The target is the effector-associated domain-containing protein from Methylobacterium frigidaeris, possibly one domain of it.
Target sequence: MGPSEPGTPHGRPSPDPVVILADLFPGGPSVTGIWERAGGDPSRLDASGDGNAQWRAALGKFRRGGGGANITAESLFAVVRDEYPKYSDLPALERALASLSPR
Starting antibody, heavy and light variable chains, each numbered sequentially: VH: QVQLQQSGAELAKPGASVNLSCKASGYTSTNYYMHWVKQRPGQGLEWIGYILLNRGDISYNQQFKDKATLTADKSSSTAYMQLSRLTYEDSSVYYCARFPVRLSEDDPYERVWGTGTTVTVSS VL: DVLMTQIPLSLPVSLGDQASISCRSSQNLQRSSGKNHLEWYLQKPGQSPKLLIYKASNRASGVPDRFSGSGSGTDFTLKISRVEAEDLGVYYCFQDVTDPSTFGSGTKLEIK

Predicted complex (target, then binder):
């Protein structure tokens, strides 16, 4: 039950990508192998905290251009889509990840 | 361990509707897809659609989008399928099947089939 | 839609024979994990389908080792090394990677 923006008649803003990723991969970006499969460098990840905290830290680093030379919004999304091809929030996740990426 | 208990046989007249149910027992998570499959006598398996128990996400085979309505009650781990405007071609066995949300899931117990519900449409 | 083509449609055998069933998908079933998401089911007369093989090559719990699955990408094979009477029925390949999920047309394994 994370907070939505209260009172938005358009519905909620795009889902927080951390909430989606932690739900789908509760072990975090490193232990689940998702970061590395997406081209990221797991050695740059903060392994402290639960999966939600780890995803938040990873995406924060990603937004700033960290996380590894080959990870992009597109490569991370492709790995998630391969694991959860039927997940209904995939289009929203794609948009949310793209908005974080400098590319 | 996980078992899918399907509702009993249905006898209905053309034009009527029937409601089928599929209850999962032996498992407490609702984070799974319940699929529905039709099999006419002596024929192959036809995929109808699925519903995600905990979120209610639904996908239909286009051939069934005007025939079948999928719902779920996550508090009882029960999926439902209503078949509407029945015709003789709807006489079949209908299976439910539980499938994992994560495609790479390795646990074979995440793939379980019910025993089927026979629907007979006759005058 | 992913078309699943099974060959043969009917496979008459004698008990003790080796049997081989082919399934071809119209789209690649291998994911970035390296796993091929193809399942095999056996439906015995009057019963629901039962999972034999998942991810192309992994036997489900309780499935005898005379059953083996192989293949990658779009081409998959189910083999039964020595057919027994309890193996008779209809075999289906299945994918649920892409909606609509699709079954092959079935291969009936029956006694000559």
Every structure here, and every gain, loss or tie, is a computer's estimate and not a laboratory measurement.

Q: Step one makes three mutations: heavy Y33E, heavy L103E and light S33D. In the baseline, heavy Tyr33, in CDR-H1, rests against the target's Lys86. Heavy Leu103, in CDR-H3, lies on Glu83 and Pro85 and pairs backbone to backbone with Glu83. Light Ser33, in CDR-L1, only grazes Arg37 and Glu83. Is the triple variant worse at binding than the baseline?

A: Yes, far worse, by prediction, and the baseline stays. The model no longer finds a docked arrangement it trusts, so there are no new contacts to read. One likely problem is charge: L103E and S33D both bring an acid close to the target's own Glu83. The three mutations came together, so the blame can't be divided.

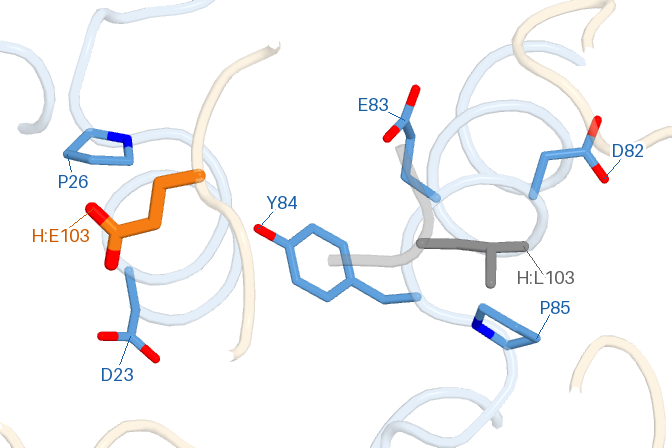
Close-up of heavy L103E laid onto the earlier design's pose, with the old side chain gray, the new one orange and the target's residues blue, among them Glu83 and Pro85. In every panel, a dashed line is a polar contact in that particular model; the text follows the consensus of the predictions, so the two can differ.

Q: Now a single mutation, heavy R102K. Arg102 sits in CDR-H3, lies against the target's Phe25 and Tyr84, and forms a salt bridge with Glu83, although the target's Arg37, of like charge, is close by. Lysine keeps the positive charge. Would this variant be a stronger or a weaker candidate for binding the target?

A: Weaker, it seems, and by a large predicted margin. The baseline is unchanged. The modelled complex loses its reliable pose. Since the charge is the same, charge alone is probably not what matters here; arginine's broader, flat end group may suit this spot better than lysine's slim one.

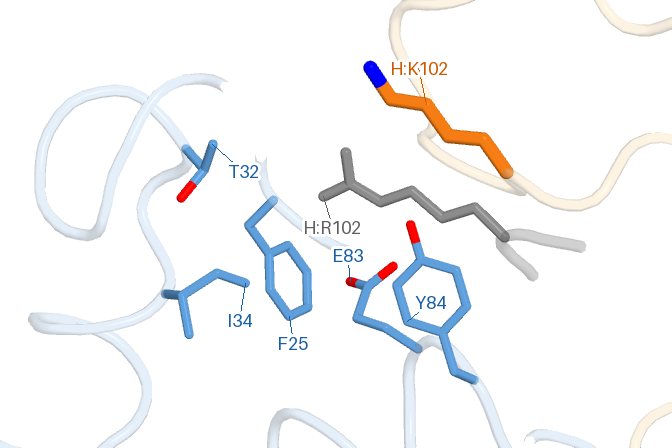
Close-up of heavy R102K laid onto the earlier design's pose, with the target's Phe25, Glu83 and Tyr84.

Q: Same position, different idea: heavy R102Y. The arginine being replaced has the same neighbors as before, Phe25 and Tyr84 for packing and Glu83 for the salt bridge. Tyrosine offers an aromatic ring but no positive charge. Would R102Y hurt how this binder sticks to the target?

A: Yes, it's predicted to hurt, and badly. The baseline holds. Again the model can't place the partners with confidence. Tyrosine could in principle lie against Phe25 and Tyr84, but it can't form a salt bridge with Glu83, and that is the likely cost.

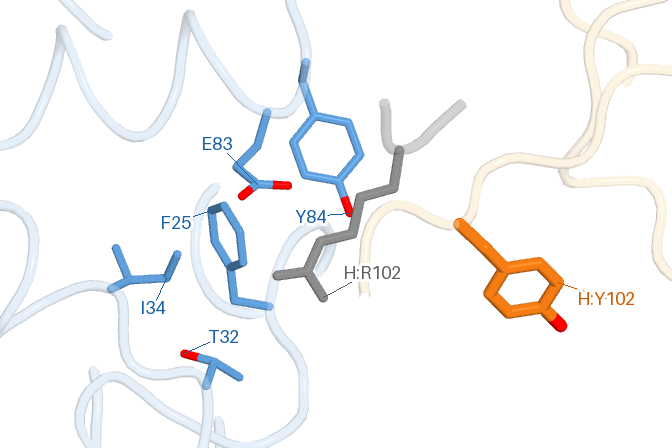
Close-up of heavy R102Y laid onto the earlier design's pose, with the target's Phe25, Glu83 and Tyr84.

Q: Three mutations at once: heavy V101Y, light R31Y and light S32K. Heavy Val101, in CDR-H3, lies against the target's Tyr84. Light Arg31, in CDR-L1, forms a salt bridge with Asp82. Its neighbor, light Ser32, hydrogen-bonds to Arg37 and Asp82. Does the triple variant impair binding of this binder to the target?

A: No, it improves predicted binding, and all three mutations enter the baseline. Heavy Tyr101 now reaches Leu24 as well as Tyr84, light Tyr31 lies on Arg81, and light Lys32 forms a salt bridge with Glu74. Light Ser33 gains a hydrogen bond to Asp82. There are losses too: heavy Asp57 lets go of Ser88, and heavy Ser104 lets go of Glu83. A larger aromatic surface and a new charge pair plausibly outweigh them, but the step doesn't show which mutation matters most.

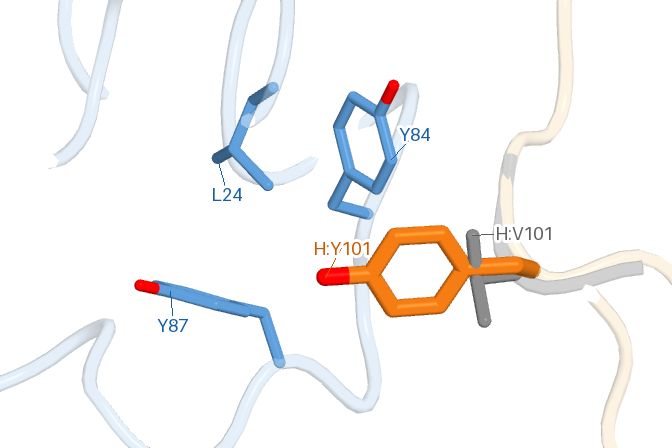
Close-up of heavy V101Y, with the target's Leu24, Tyr84 and Tyr87.

Q: Light T98G trims a side chain in CDR-L3. Thr98 makes only marginal contact with the target's Lys86. Weaker or stronger: the binder with T98G?

A: Weaker, by prediction, and plainly so. The baseline stays. Oddly, Gly98 gains a hydrogen bond from its backbone to Lys86, so the contacts don't explain the loss. Glycine does make a loop more flexible, which may be part of it.

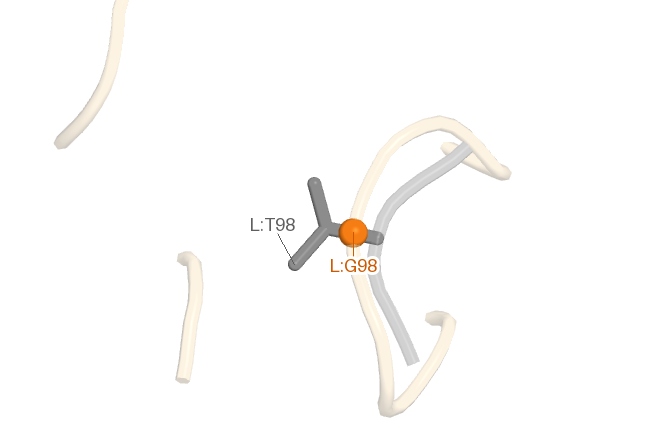
Close-up of light T98G, where no target residue is close enough to be drawn.

Q: Another trio: heavy Y101W, light Y31D and light S33E. In the baseline, heavy Tyr101 touches Leu24 and Tyr84, light Tyr31 lies on Arg81, and light Ser33 hydrogen-bonds to Asp82. Is this variant worse at binding than the baseline?

A: Yes, it is predicted to be far worse, and none of the three is kept. No dependable pose survives. S33E is a reasonable suspect, because it sets an acid beside the target's Asp82, where like charges repel. That remains a suspicion: Y101W and Y31D changed at the same time.

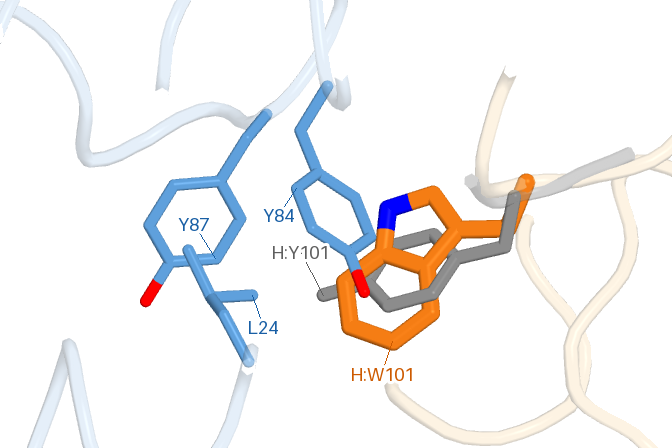
Close-up of heavy Y101W, with the target's Leu24, Tyr84 and Tyr87.

Q: Light Y31R puts back the residue the starting antibody had at this position. Tyr31 currently lies on the target's Arg81. Would the variant be a stronger or a weaker candidate for binding the target?

A: Weaker, it seems, by a plain predicted margin, so Tyr31 stays in the baseline. The new Arg31 sits close to Arg81, and two positive charges side by side probably repel. Because this mutation stands alone, it also suggests that tyrosine at 31 is a real part of what the baseline has going for it.

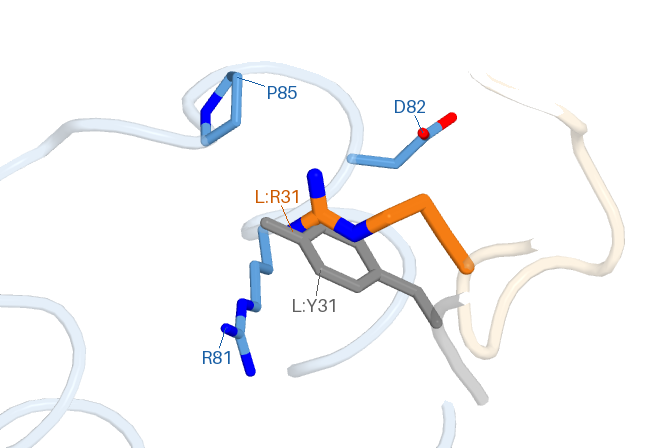
Close-up of light Y31R, with the target's Arg81, Asp82 and Pro85.

Q: Take heavy Y101L, heavy R102K and light S101G together. Heavy Tyr101 touches Leu24 and Tyr84. Heavy Arg102 now lies against Phe25, Thr32, Glu83 and Tyr84, hydrogen-bonds to Thr32 and keeps its salt bridge with Glu83. Light Ser101, in CDR-L3, makes only slight contact with Lys86. Would this combination hurt how the binder sticks to the target?

A: Yes, it's predicted to hurt severely, and the baseline is untouched. The docked arrangement is no longer trustworthy. Y101L gives up an aromatic ring and R102K gives up arginine's broad end group, and either could plausibly contribute; the step can't separate them.

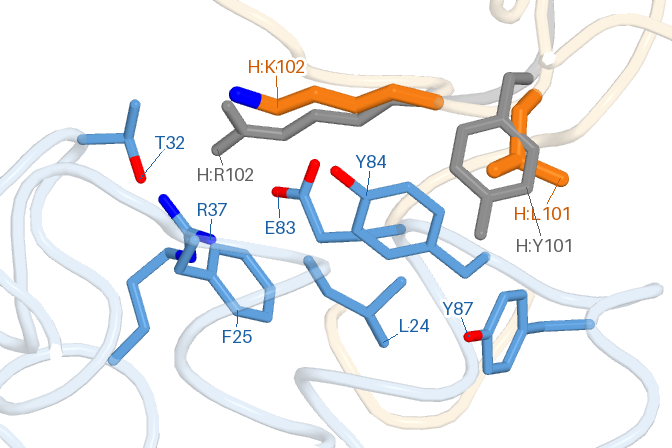
Close-up of heavy Y101L and R102K, with the target's Leu24, Phe25, Thr32, Glu83 and Tyr84.

Q: Three heavy-chain mutations: Y50Q, R55E and R102Q. Tyr50, in CDR-H2, rests on Lys86. Arg55, in the same loop, forms a salt bridge with Asp23. Arg102 has the contacts just described. Does this variant impair binding of the binder to the target?

A: Yes, binding is impaired, strongly, in the model's estimate. The baseline carries on unchanged, and again no pose can be relied on. Charge offers a likely reason: R55E would set acid against Asp23, and R102Q removes the positive partner of Glu83. How much each contributes is unknown.

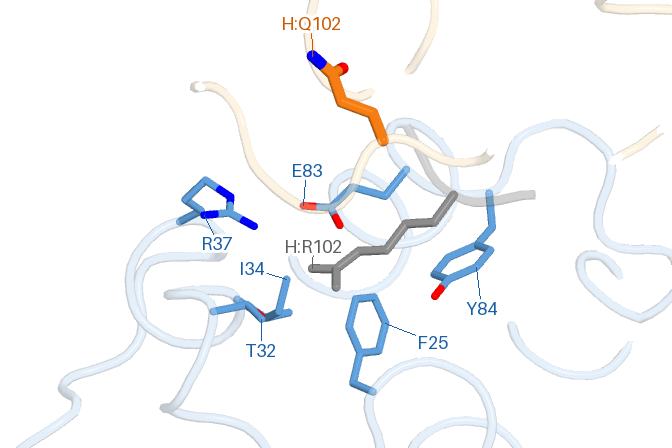
Close-up of heavy R102Q laid onto the earlier design's pose, with the target's Phe25, Thr32, Glu83 and Tyr84.

Q: Heavy R102K returns, this time alone in the current baseline. Arg102 still touches Phe25, Thr32, Glu83 and Tyr84, with a hydrogen bond to Thr32 and the salt bridge with Glu83. Weaker or stronger: the binder with R102K?

A: Weaker, by a large predicted margin, and Arg102 stays. The model can't settle on a binding pose. So this mutation is damaging without any partner, probably because lysine keeps the charge but can't cover the same neighbors.

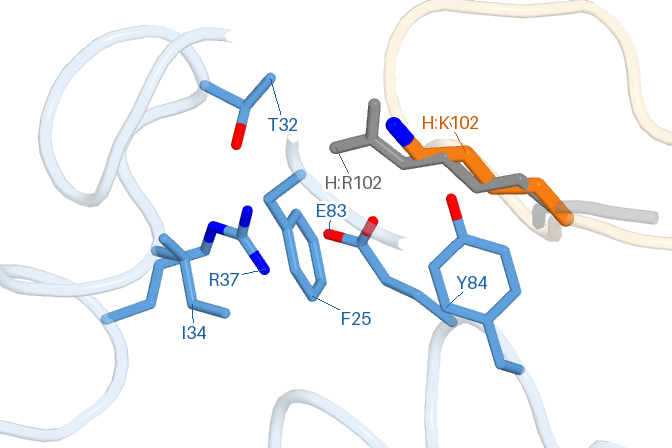
Close-up of heavy R102K, with the target's Phe25, Thr32, Glu83 and Tyr84.

Q: Light D96K reverses a charge in CDR-L3. Asp96 hydrogen-bonds to the target's Lys86 through its backbone. Is the D96K variant worse at binding than the baseline?

A: Yes, much worse, according to the prediction, and Asp96 is retained. The pose is lost. A backbone bond could in principle survive a new side chain, but this one brings a positive charge up to Lys86, and repulsion is the likely trouble.

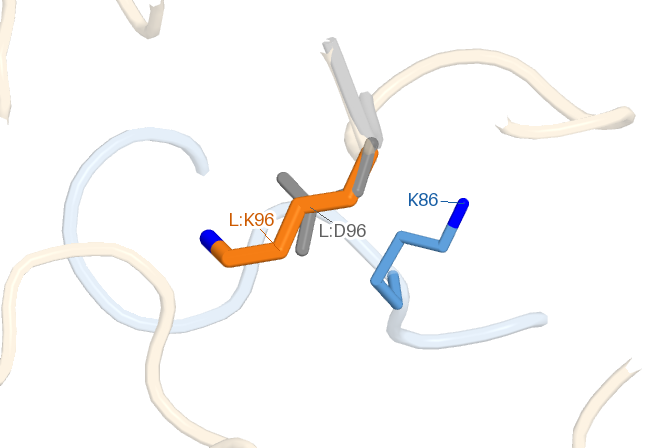
Close-up of light D96K laid onto the earlier design's pose, with the target's Lys86.

Q: Light S33L swaps a small polar residue in CDR-L1 for a greasy one. Ser33 hydrogen-bonds to the target's Asp82, and leucine can't replace that bond. Would this variant be a stronger or a weaker candidate for binding the target?

A: Stronger, it seems, by prediction, and S33L joins the baseline. Leu33 itself holds no lasting contact with the target. The gains appear next door: light Tyr31 now also touches Phe77 and Ala78 and hydrogen-bonds to Glu94. Light Asp96 loses its backbone bond to Lys86. The benefit therefore looks indirect, perhaps through a shift in the loop, though the contacts don't show how.

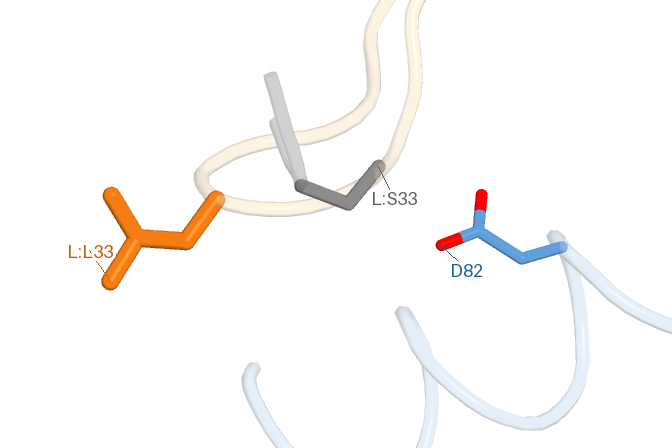
Close-up of light S33L, with the target's Asp82.

Q: Light D99W replaces an acid in CDR-L3 with the largest aromatic side chain. Asp99 forms a salt bridge with the target's Lys86. Would D99W hurt how this binder sticks to the target?

A: Yes, it's predicted to hurt a great deal, and the baseline keeps Asp99. No credible pose remains. Tryptophan has no negative charge to offer Lys86, and its bulk may also be hard to fit.

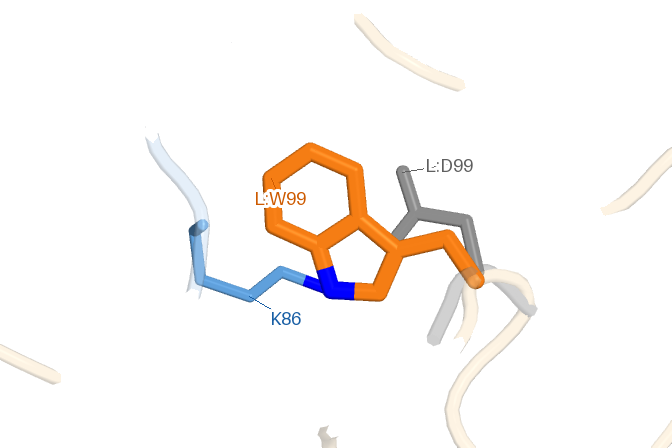
Close-up of light D99W laid onto the earlier design's pose, with the target's Lys86.

Q: Heavy R102K again, now in the baseline that carries Leu33. Here Arg102 touches Phe25 and Tyr84 and keeps its salt bridge with Glu83, with Arg37 still near. Does R102K impair binding of this binder to the target?

A: Yes, predicted binding is impaired, plainly this time, though not drastically. Arg102 stays in the baseline. The pose now holds, and Lys102 keeps both the salt bridge with Glu83 and the contact with Tyr84. What goes missing is Phe25, which fits the idea that arginine's broader end group earns its place.

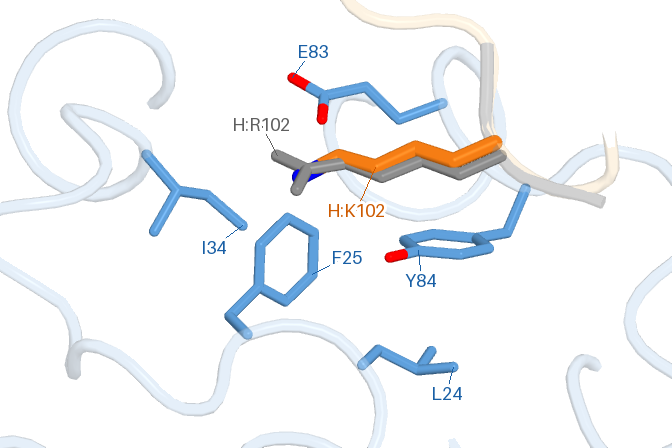
Close-up of heavy R102K in the baseline with light Leu33, with the target's Phe25, Glu83 and Tyr84.

Q: Light H37N shortens a side chain at the end of CDR-L1. His37 hydrogen-bonds to the target's Asp82 and lies against Asp82 and Pro85. Weaker or stronger: the binder with H37N?

A: Weaker, by a large predicted margin, so His37 remains. Asn37 keeps no lasting contact with the target. Asparagine is polar too, but it is smaller and has no ring, so it probably falls short of both neighbors.

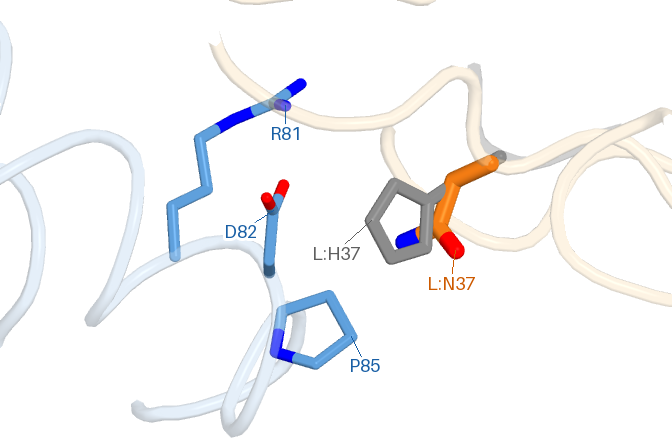
Close-up of light H37N, with the target's Arg81, Asp82 and Pro85.

Q: Light K32R trades one positive side chain for another in CDR-L1. Lys32 lies against the target's Glu74 and forms a salt bridge with it. Is the K32R variant worse at binding than the baseline?

A: No, they're comparable, by prediction, and the baseline keeps Lys32. Arg32 still lies against Glu74, although the salt bridge is no longer seen. A positive charge beside an acid is probably what counts here, more than which residue carries it.

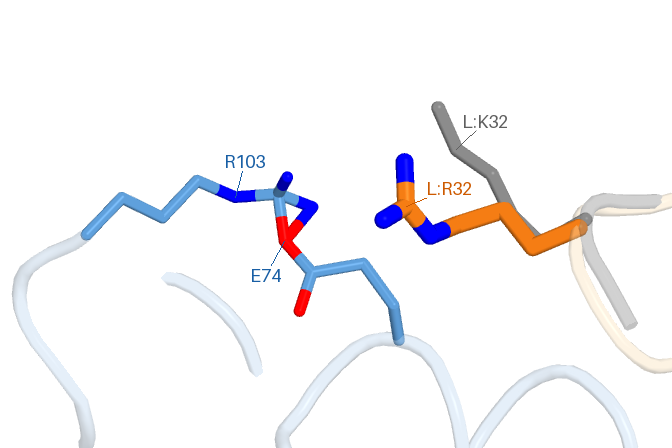
Close-up of light K32R, with the target's Glu74 and Arg103.

The overall best is the baseline reached with S33L. It differs from the start by heavy V101Y and light R31Y, S32K and S33L, and is predicted to be a far better binder than the starting antibody.
Final design, heavy and light chains: VH: QVQLQQSGAELAKPGASVNLSCKASGYTSTNYYMHWVKQRPGQGLEWIGYILLNRGDISYNQQFKDKATLTADKSSSTAYMQLSRLTYEDSSVYYCARFPYRLSEDDPYERVWGTGTTVTVSS VL: DVLMTQIPLSLPVSLGDQASISCRSSQNLQYKLGKNHLEWYLQKPGQSPKLLIYKASNRASGVPDRFSGSGSGTDFTLKISRVEAEDLGVYYCFQDVTDPSTFGSGTKLEIK

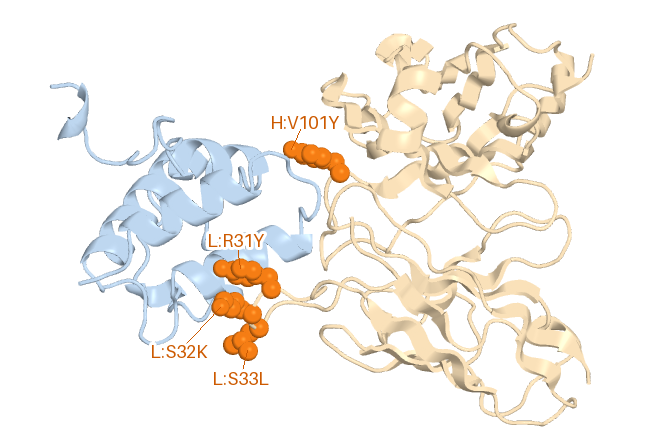
The whole final complex, target pale blue and binder pale orange, with the side chains that differ from the start shown as orange spheres.

What does this target want from a binder? The predictions favor arginine at heavy 102, beside Phe25, Tyr84 and Glu83: lysine alone loses in every baseline tried, and tyrosine loses too. They favor tyrosine at light 31, which meets Arg81, Phe77, Ala78 and Glu94, whereas arginine there faces Arg81. Light 32 wants a positive charge near Glu74, and lysine or arginine serves. Light 33 does better as leucine than as serine, for reasons the contacts leave open. Light His37 should stay, for Asp82 and Pro85.

Around Lys86, keep the acids at light 96 and 99; lysine at 96 and tryptophan at 99 both fare badly. Keep threonine at light 98 rather than glycine. Heavy Tyr33 and Tyr50 also rest on Lys86, and heavy Arg55 pairs with Asp23, but these were changed only in company, so their own weight is unknown. The same doubt covers heavy 101, where tyrosine arrived in a winning trio and tryptophan and leucine appeared only in losing ones.

Above all, avoid placing positive charge against Lys86 or Arg81. Be wary, with less certainty, of new acids near Asp23, Asp82 and Glu83.